# Substitutions in a minibinder against a Polynucleobacter hydrolase

Target, a Polynucleobacter hydrolase or one domain of it: MNKLLFLDFDGVLHPTHFAGQAPFNRAHLLEKTLERSNIGIVISSSWRFTHSLEKLQKLLPNSISSLVIGVTGSPVIGKHPRYQEIMNFLQSHGSSNWKALDDSYWEFPTPCPELIRCNPNTGISEKQIQELRHWMIA

Starting minibinder, 92 residues: QEYSFDKNSKLIFKLKDKKGKEFTFETNADSDSDSDSDDFSDDTRQVLRTVKDLFLAGKLDSVTITVKGKNKKLLERVAAAFEYRMTLKFIQ

Computed backbone of the complex, before any changes:
């Protein structure tokens, strides 16, 4: 069974408010963890609405973009919309071994063991990297 | 003359999608950390993100944002957070 990582951009690969900073300035923290991994990455970011998959892959480092298998679908309105978008993708692909890197607290149920929450003010940090590594080895 | 009885400001978001369905979210306007902070609360940031997603996906008809409390500066901060062409209604 393949592991799937649902990857948000804003609040993960860079702070949510990154004006004056380079986008994806924290992507390098994720690269070493993903090197030589066999997980699939699904882009869950709102950037999927304004960029083709090809453009998204060109923006990402090769170590990340080479693992991308798709994007989540249309936005859900209602309770836990990001979680529901992920569930819709999983239903189509038959996987149950997944994690999400995301900074959004209300878009997921409480508790959600599959959510690796990032701080929107900083993006991904070593804490989330260690949680991700733990899951990848298991 | 309008009076505020609550010093803690709240935001009420009323969203209408392209199919006419309406959704309501109420959030605390400021972070719990400091009254001098310009940061939005996590709840507010998450709803603003939902509004953004619906707009970018072409599924948002309108959003009405109501500021409860005496905080004219908060309304200006909310208006400044939107960088996209959309229909906005601001009610104080």
């Amino acid at each position: 069974m393949n592991k799937l990582l649902f990857l948000d951009f804003d609040g993960v690969l860079h702070p949510t408010h990154f004006a004056g900073q380079a986008p994806f300035n924290r992507a390098h923290l994720l690269e070493k963890t993903l090197e030589r991994s066999n997980i699939g990455i699904v882009i869950s970011s709102s950037w999927r609405f304004t960029h083709s998959l090809e453009k998204l892959q060109k923006l990402l480092p090769n170590s990340i973009s080479s693992l991308v298998i798709g994007v989540t679908g249309s936005p859900v309105i209602g309770k836990h919309p990001r979680y529901q978008e992920i569930m819709n993708f999983l239903q189509s692909h038959g996987s149950s071994n997944w994690k999400a890197l995301d900074d959004s607290y209300w878009e997921f149920p409480t508790p959600c063991p599959e959510l690796i929450r990032c701080n929107p003010n900083t993006g991904i940090s070593e804490k989330q990297i260690q949680e991700l590594r733990h899951w990848m080895i298991a | 003359q309008e009076y505020s009885f609550d010093k803690n400001s709240k935001l009420i978001f009323k969203l209408k999608d392209k199919k006419g369905k309406e959704f309501t979210f109420e959030t605390n306007a400021d972070s719990d950390s400091d009254s001098d902070s310009d940061d939005f609360s996590d709840d507010t940031r998450q709803v603003l993100r939902t509004v953004k997603d619906l707009f970018l996906a072409g599924k948002l008809d309108s959003v009405t944002i109501t500021v409860k409390g005496k905080n004219k500066k908060l309304l200006e901060r909310v208006a400044a957070a939107f960088e996209y062409r959309m229909t906005l209604k601001f009610i104080q």

The site combined a largely nonpolar patch (target F49, P75 and I77), an aromatic loop (Y105 and W106) and charged residues including R82, E85 and E107. The binder met it mainly through helix 1, with help from strand 2 and a loop. Binder F23, L54, L56, A57 and K59 lay against the patch, D42 and Q46 touched the aromatic loop, and R49, K52 and D53 formed salt bridges.

All structures were computer models, and the effects on binding were predicted from them rather than measured.

1. F23->Y/S37->G/V47->D was predicted to weaken binding greatly relative to the starting design. Binder F23 had packed on target I77, loop residue S37 had no steady contact, and V47 in helix 1 had grazed target W106. The variant could not be placed reliably. A charge in place of valine may have disturbed the helix, but no substitution was isolated here.

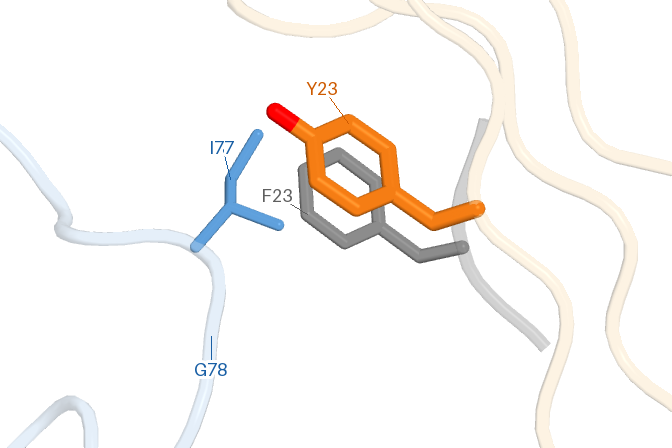
F23->Y laid onto the earlier pose, with the old side chain in gray, the new one in orange and target I77 and G78 in blue. These views use one predicted model apiece and draw its polar contacts as dashes; the text follows the consensus of the predictions, so the two can differ.

2. K59->L underperformed the starting design in silico. This binder loop lysine had rested on target P75, and the leucine variant gave no dependable pose. Leucine can also pack on proline, so the loss suggested that lysine's reach or charged tip mattered.

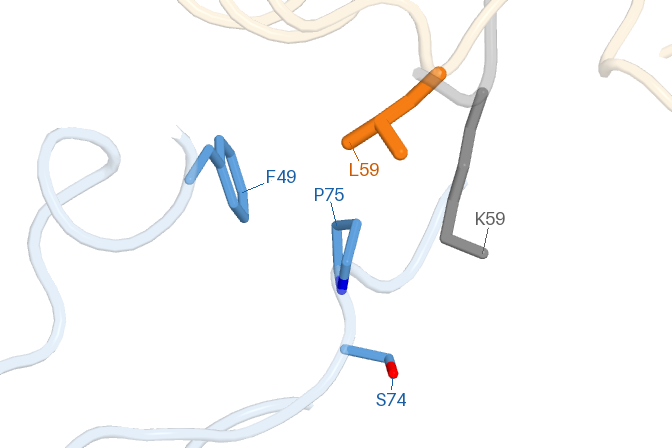
K59->L beside target F49, S74 and P75.

3. D53->Y gave a poorer predicted binder. From helix 1, D53 had packed on target F49 and formed a salt bridge with target R82, despite the like charge of E85 nearby. With tyrosine, the binder's placement was uncertain. The ring removed the charge and may have been too bulky for this spot.

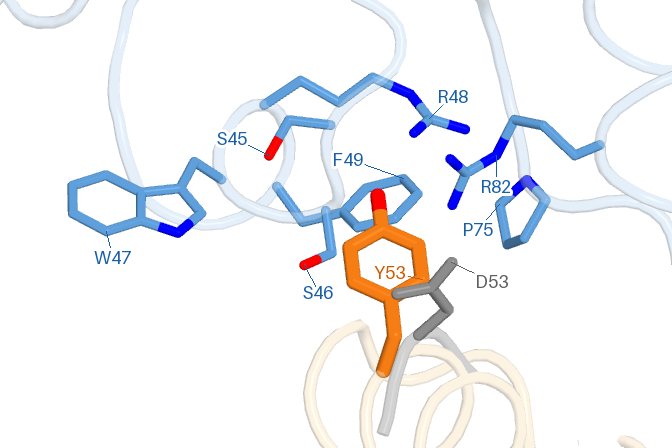
D53->Y laid onto the earlier pose, near target S46, F49, P75 and R82.

4. R45->S/Q46->W/R49->T left predicted binding about the same and was not kept. In helix 1, R45 had skimmed target P120 and N121, Q46 had hydrogen-bonded to the backbone of target W106, and R49 had formed salt bridges with target D8, D102, D103 and E107. In a shifted pose, S45 packed on target W106, W46 lay against target G78, K79 and P81, and T49 hydrogen-bonded to W106 and touched E107. Binder K52 and D53 also lost their salt bridges, while binder T50 reached target I77 and K59 bonded to target S74. The new contacts may have offset the lost charge pairs.

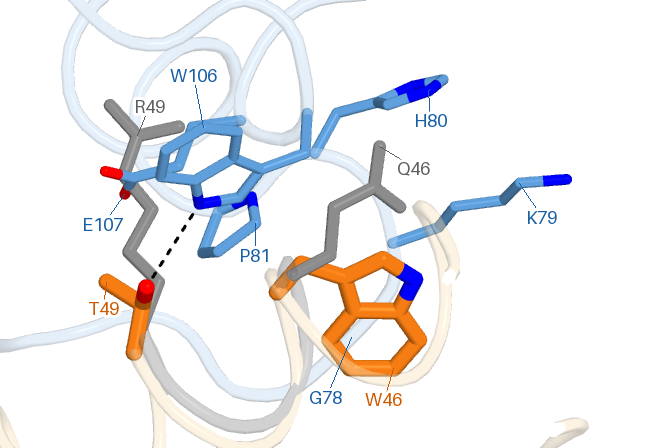
Q46->W/R49->T with target G78, K79, P81, W106 and E107, the old binder laid onto the new pose.

5. L56->Y brought a predicted loss. Binder L56, in helix 1, had packed on target F49 and T50, and no trustworthy pose emerged for the variant. This edge of the patch may have suited a compact aliphatic side chain better than a longer ring with a polar tip.

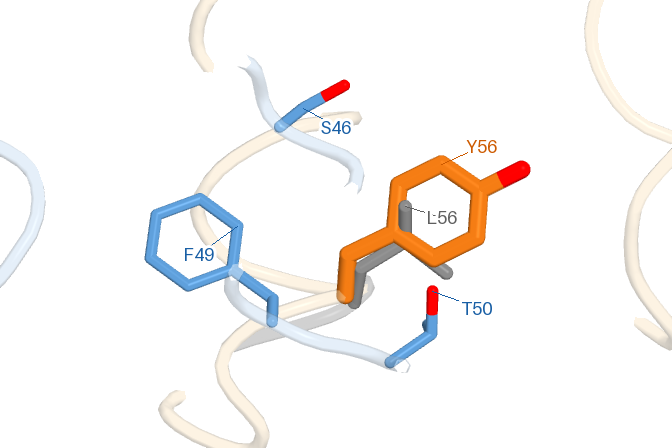
L56->Y next to target S46, F49 and T50.

6. D36->F/D39->E/D43->E outperformed the starting design in silico and became the running best. Binder loop positions 36 and 39 had no steady target contact before or after. In helix 1, D43 had only brushed target W106, whereas the longer E43 packed on it. Binder Q46 gained packing on target P81, binder T50 met target I77, and binder D53 hydrogen-bonded to target S46. In exchange, binder D42 left target Y105, Q46 lost its bond to the W106 backbone, and K52 lost its salt bridge with target D10. Glutamate's extra methylene may have helped against the indole ring, but the gain belonged to the whole set.

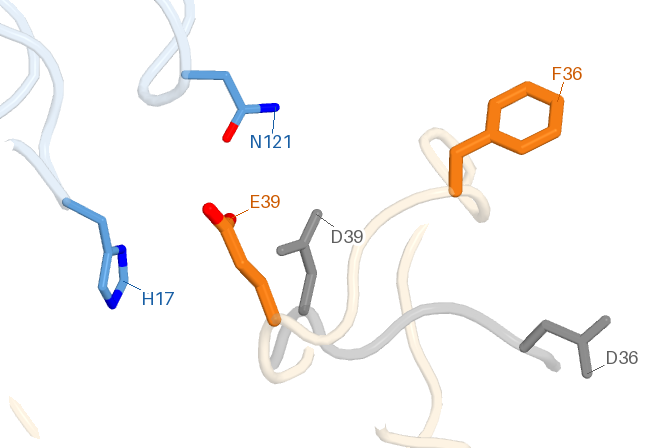
D36->F/D39->E with target H17 and N121, the old binder laid onto the new pose.

7. Q46->S was predicted to strengthen binding and was carried forward. The helix 1 glutamine had packed on target P81, W106 and E107, and serine kept W106 and E107. Binder E39 also gained a hydrogen bond to target N121, and binder R49 packed on target R82. A shorter side chain may have let the helix settle better in this pose; the tryptophan of step 4 had been accommodated in a shifted one, with other substitutions.

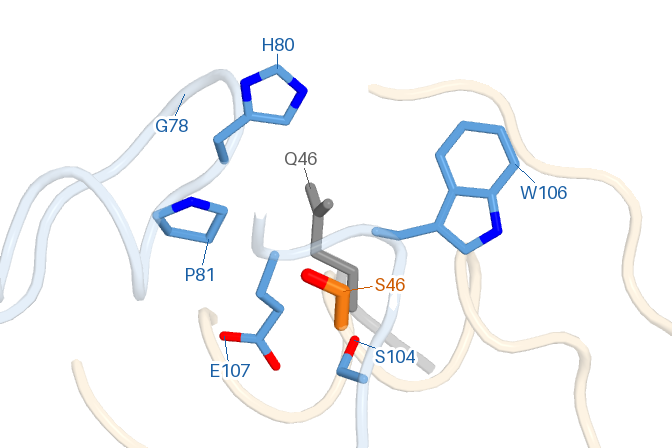
Q46->S among target P81, S104, W106 and E107.

8. F23->Y made no appreciable difference in silico, and the running best stood. Both rings packed from strand 2 onto target I77. Binder R45 gained a salt bridge with target D103 and packing on P120, without a net predicted benefit. This tolerance suggested that the loss in step 1 owed more to the other substitutions, although the background had since changed.

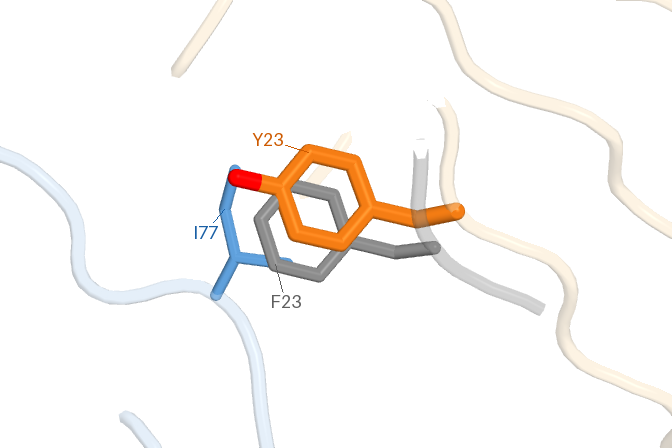
F23->Y beside target I77.

9. E43->W/K52->L/D53->P caused a large predicted loss. The binder took a different pose, with position 43 moving from target W106 to I77 and position 52 losing its faint touch on target S46. Binder D53 had hydrogen-bonded to that serine and packed on target F49 and P75, while proline only grazed target S46 and T50. Proline cannot make that bond and may have distorted helix 1, though its share of the loss was not separated.

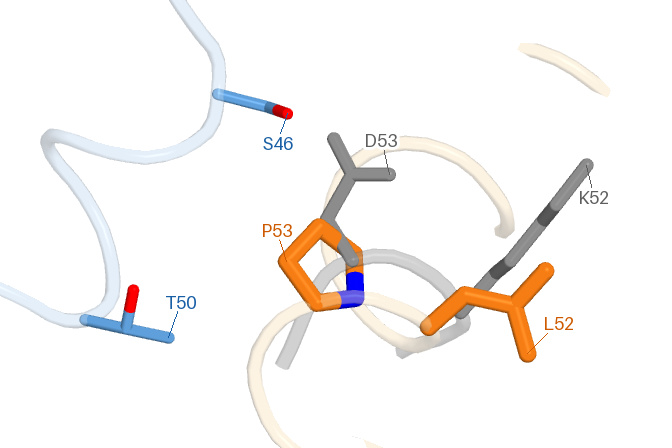
K52->L/D53->P with target S46 and T50, the old binder laid onto the new pose.

10. F25->S/D42->Q/D53->Y underperformed the running best by a wide margin in silico. Strand residue F25 had packed on target I77 and G78, and helix residue D42 had packed on target W106 and paired with R117. The variant had no credible pose to compare. Tyrosine at 53 had already been unfavorable alone, and removing a ring and another charge may have compounded the effect.

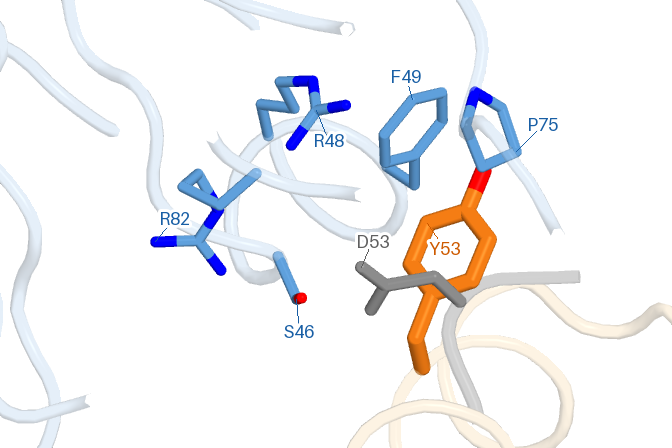
D53->Y with target S46, R48, F49, P75 and R82.

11. With F25->L/D42->E/V78->T, predicted binding was essentially unchanged, and the set was not adopted. Binder L25 only brushed target I77, where phenylalanine had packed. E42 preserved the contacts with target W106 and R117 and added a hydrogen bond to S104, while position 78 in helix 2 stayed out of steady contact. Binder R49 gained a salt bridge with target E85, but binder E39 and K59 lost hydrogen bonds to target N121 and S74. These changes may have cancelled out.

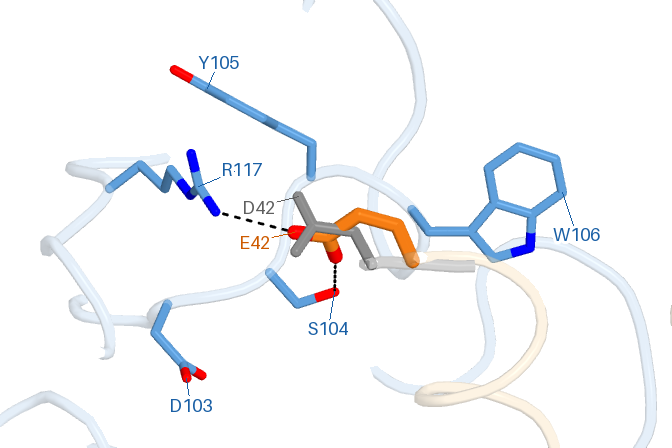
D42->E near target S104, W106 and R117.

12. D53->L made a far poorer predicted binder. The variant could not be positioned with confidence. Leucine is branched like aspartate, but it has no charge and its side chain cannot hydrogen-bond to target S46. Taken with the tyrosine and proline variants, this suggested that binder position 53 needed a small polar or acidic group, even beside the nonpolar target F49 and P75.

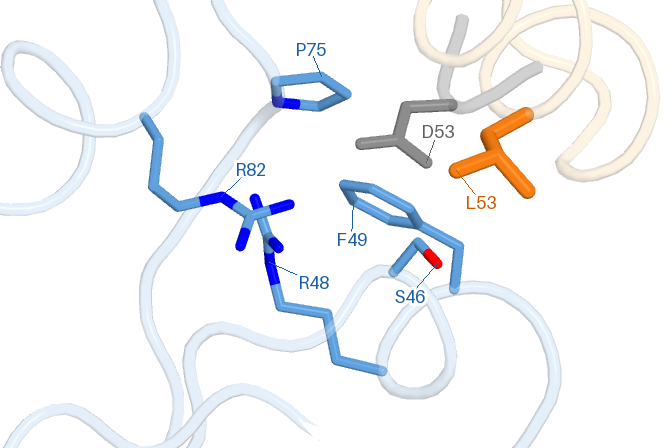
D53->L among target S46, R48, F49, P75 and R82.

13. R45->V/T50->W/D53->Y was predicted to weaken binding sharply. In helix 1, R45 had sat near the like charge of target R117, and binder T50 had packed on target I77. No reliable pose was found. Any relief of repulsion was presumably outweighed by the loss of D53 or by crowding from the new rings.

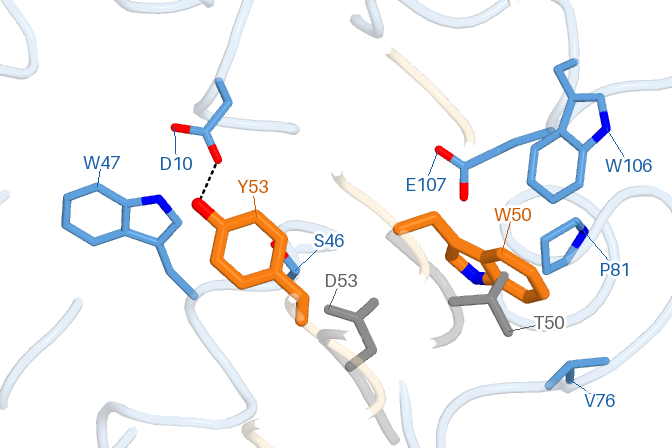
T50->W/D53->Y near target S46, W47, V76, P81 and W106.

14. E39->Y performed about as well as the running best in silico and was not retained. The binder's loop glutamate had hydrogen-bonded to target N121, whereas tyrosine found no steady partner. That bond therefore appeared to contribute little.

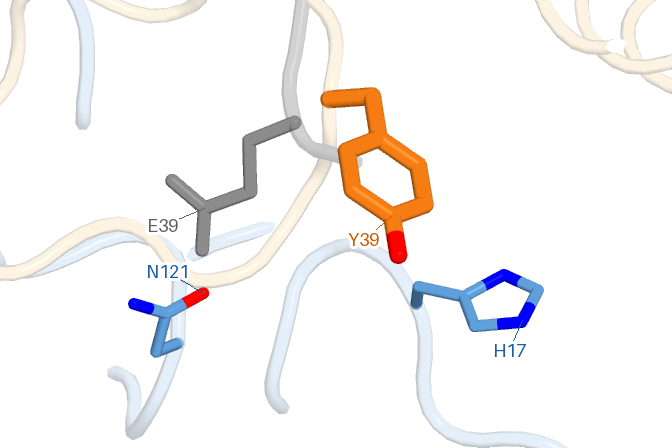
E39->Y with target H17 and N121.

15. F25->L/D34->A/L54->A produced a predicted gain and became the running best. Binder L25 in strand 2 and A54 in helix 1 both kept packing on target I77, giving up target G78 and P75 respectively. Loop position 34 had no steady contact in either form. Binder K59 now packed on target P75 instead of bonding to S74, and binder E39 lost its bond to target N121. Smaller side chains may have fitted better around I77, but the contacts did not clearly explain the gain or single out a substitution.

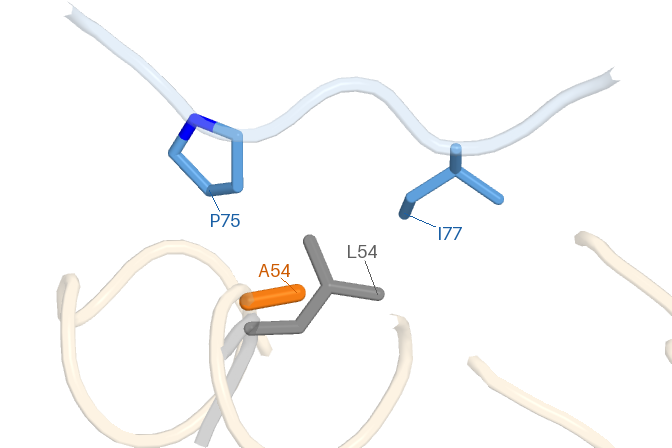
L54->A beside target P75 and I77.

16. F23->Y left predicted binding level with the running best and was not kept. Either ring again packed on target I77, now alongside the smaller binder L25 and A54. The hydroxyl apparently added nothing against this nonpolar residue.

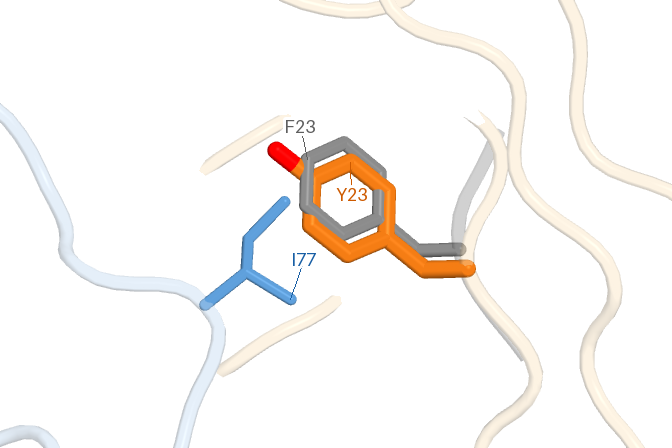
F23->Y next to target I77.

The best design overall came from step 15: QEYSFDKNSKLIFKLKDKKGKEFTLETNADSDSASFSDEFSDETRSVLRTVKDAFLAGKLDSVTITVKGKNKKLLERVAAAFEYRMTLKFIQ

It carried F25->L/D34->A/D36->F/D39->E/D43->E/Q46->S/L54->A and was a far better predicted binder than the starting design. Its interface was modelled with moderate confidence.

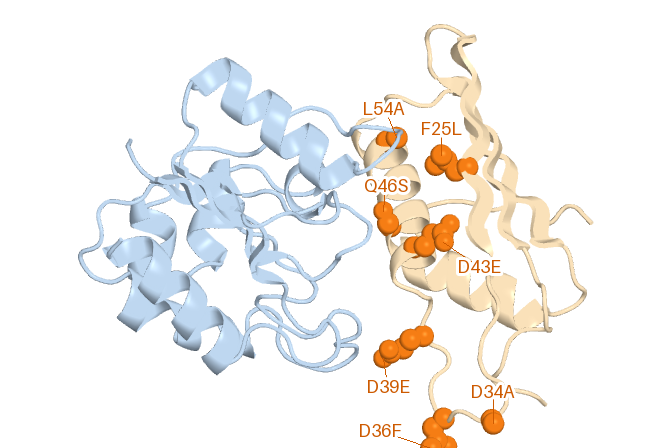
The final complex, with the target in pale blue, the binder in pale orange and side chains that differ from the start as orange spheres.

Against this target, the predictions favored a helix spanning the W106 loop and the F49, P75 and I77 patch. The clearest preference was for aspartate at binder position 53, hydrogen-bonded to target S46. Around target W106, they favored a small serine at 46, with acidic residues at 42 and 43. Binder R49 paired with target E85 and E107, although its replacement was tolerated within one set that shifted the pose. Target I77 was covered by phenylalanine or tyrosine at 23 and the modestly sized binder L25, T50 and A54, while binder L56, A57 and K59 covered target T50, F49 and P75. The predictions argued against leucine or tyrosine at 53, tyrosine at 56 and leucine at 59. Proline at 53, aspartate at 47, serine at 25 and tryptophan at 50 were also suspect, but appeared only in combinations.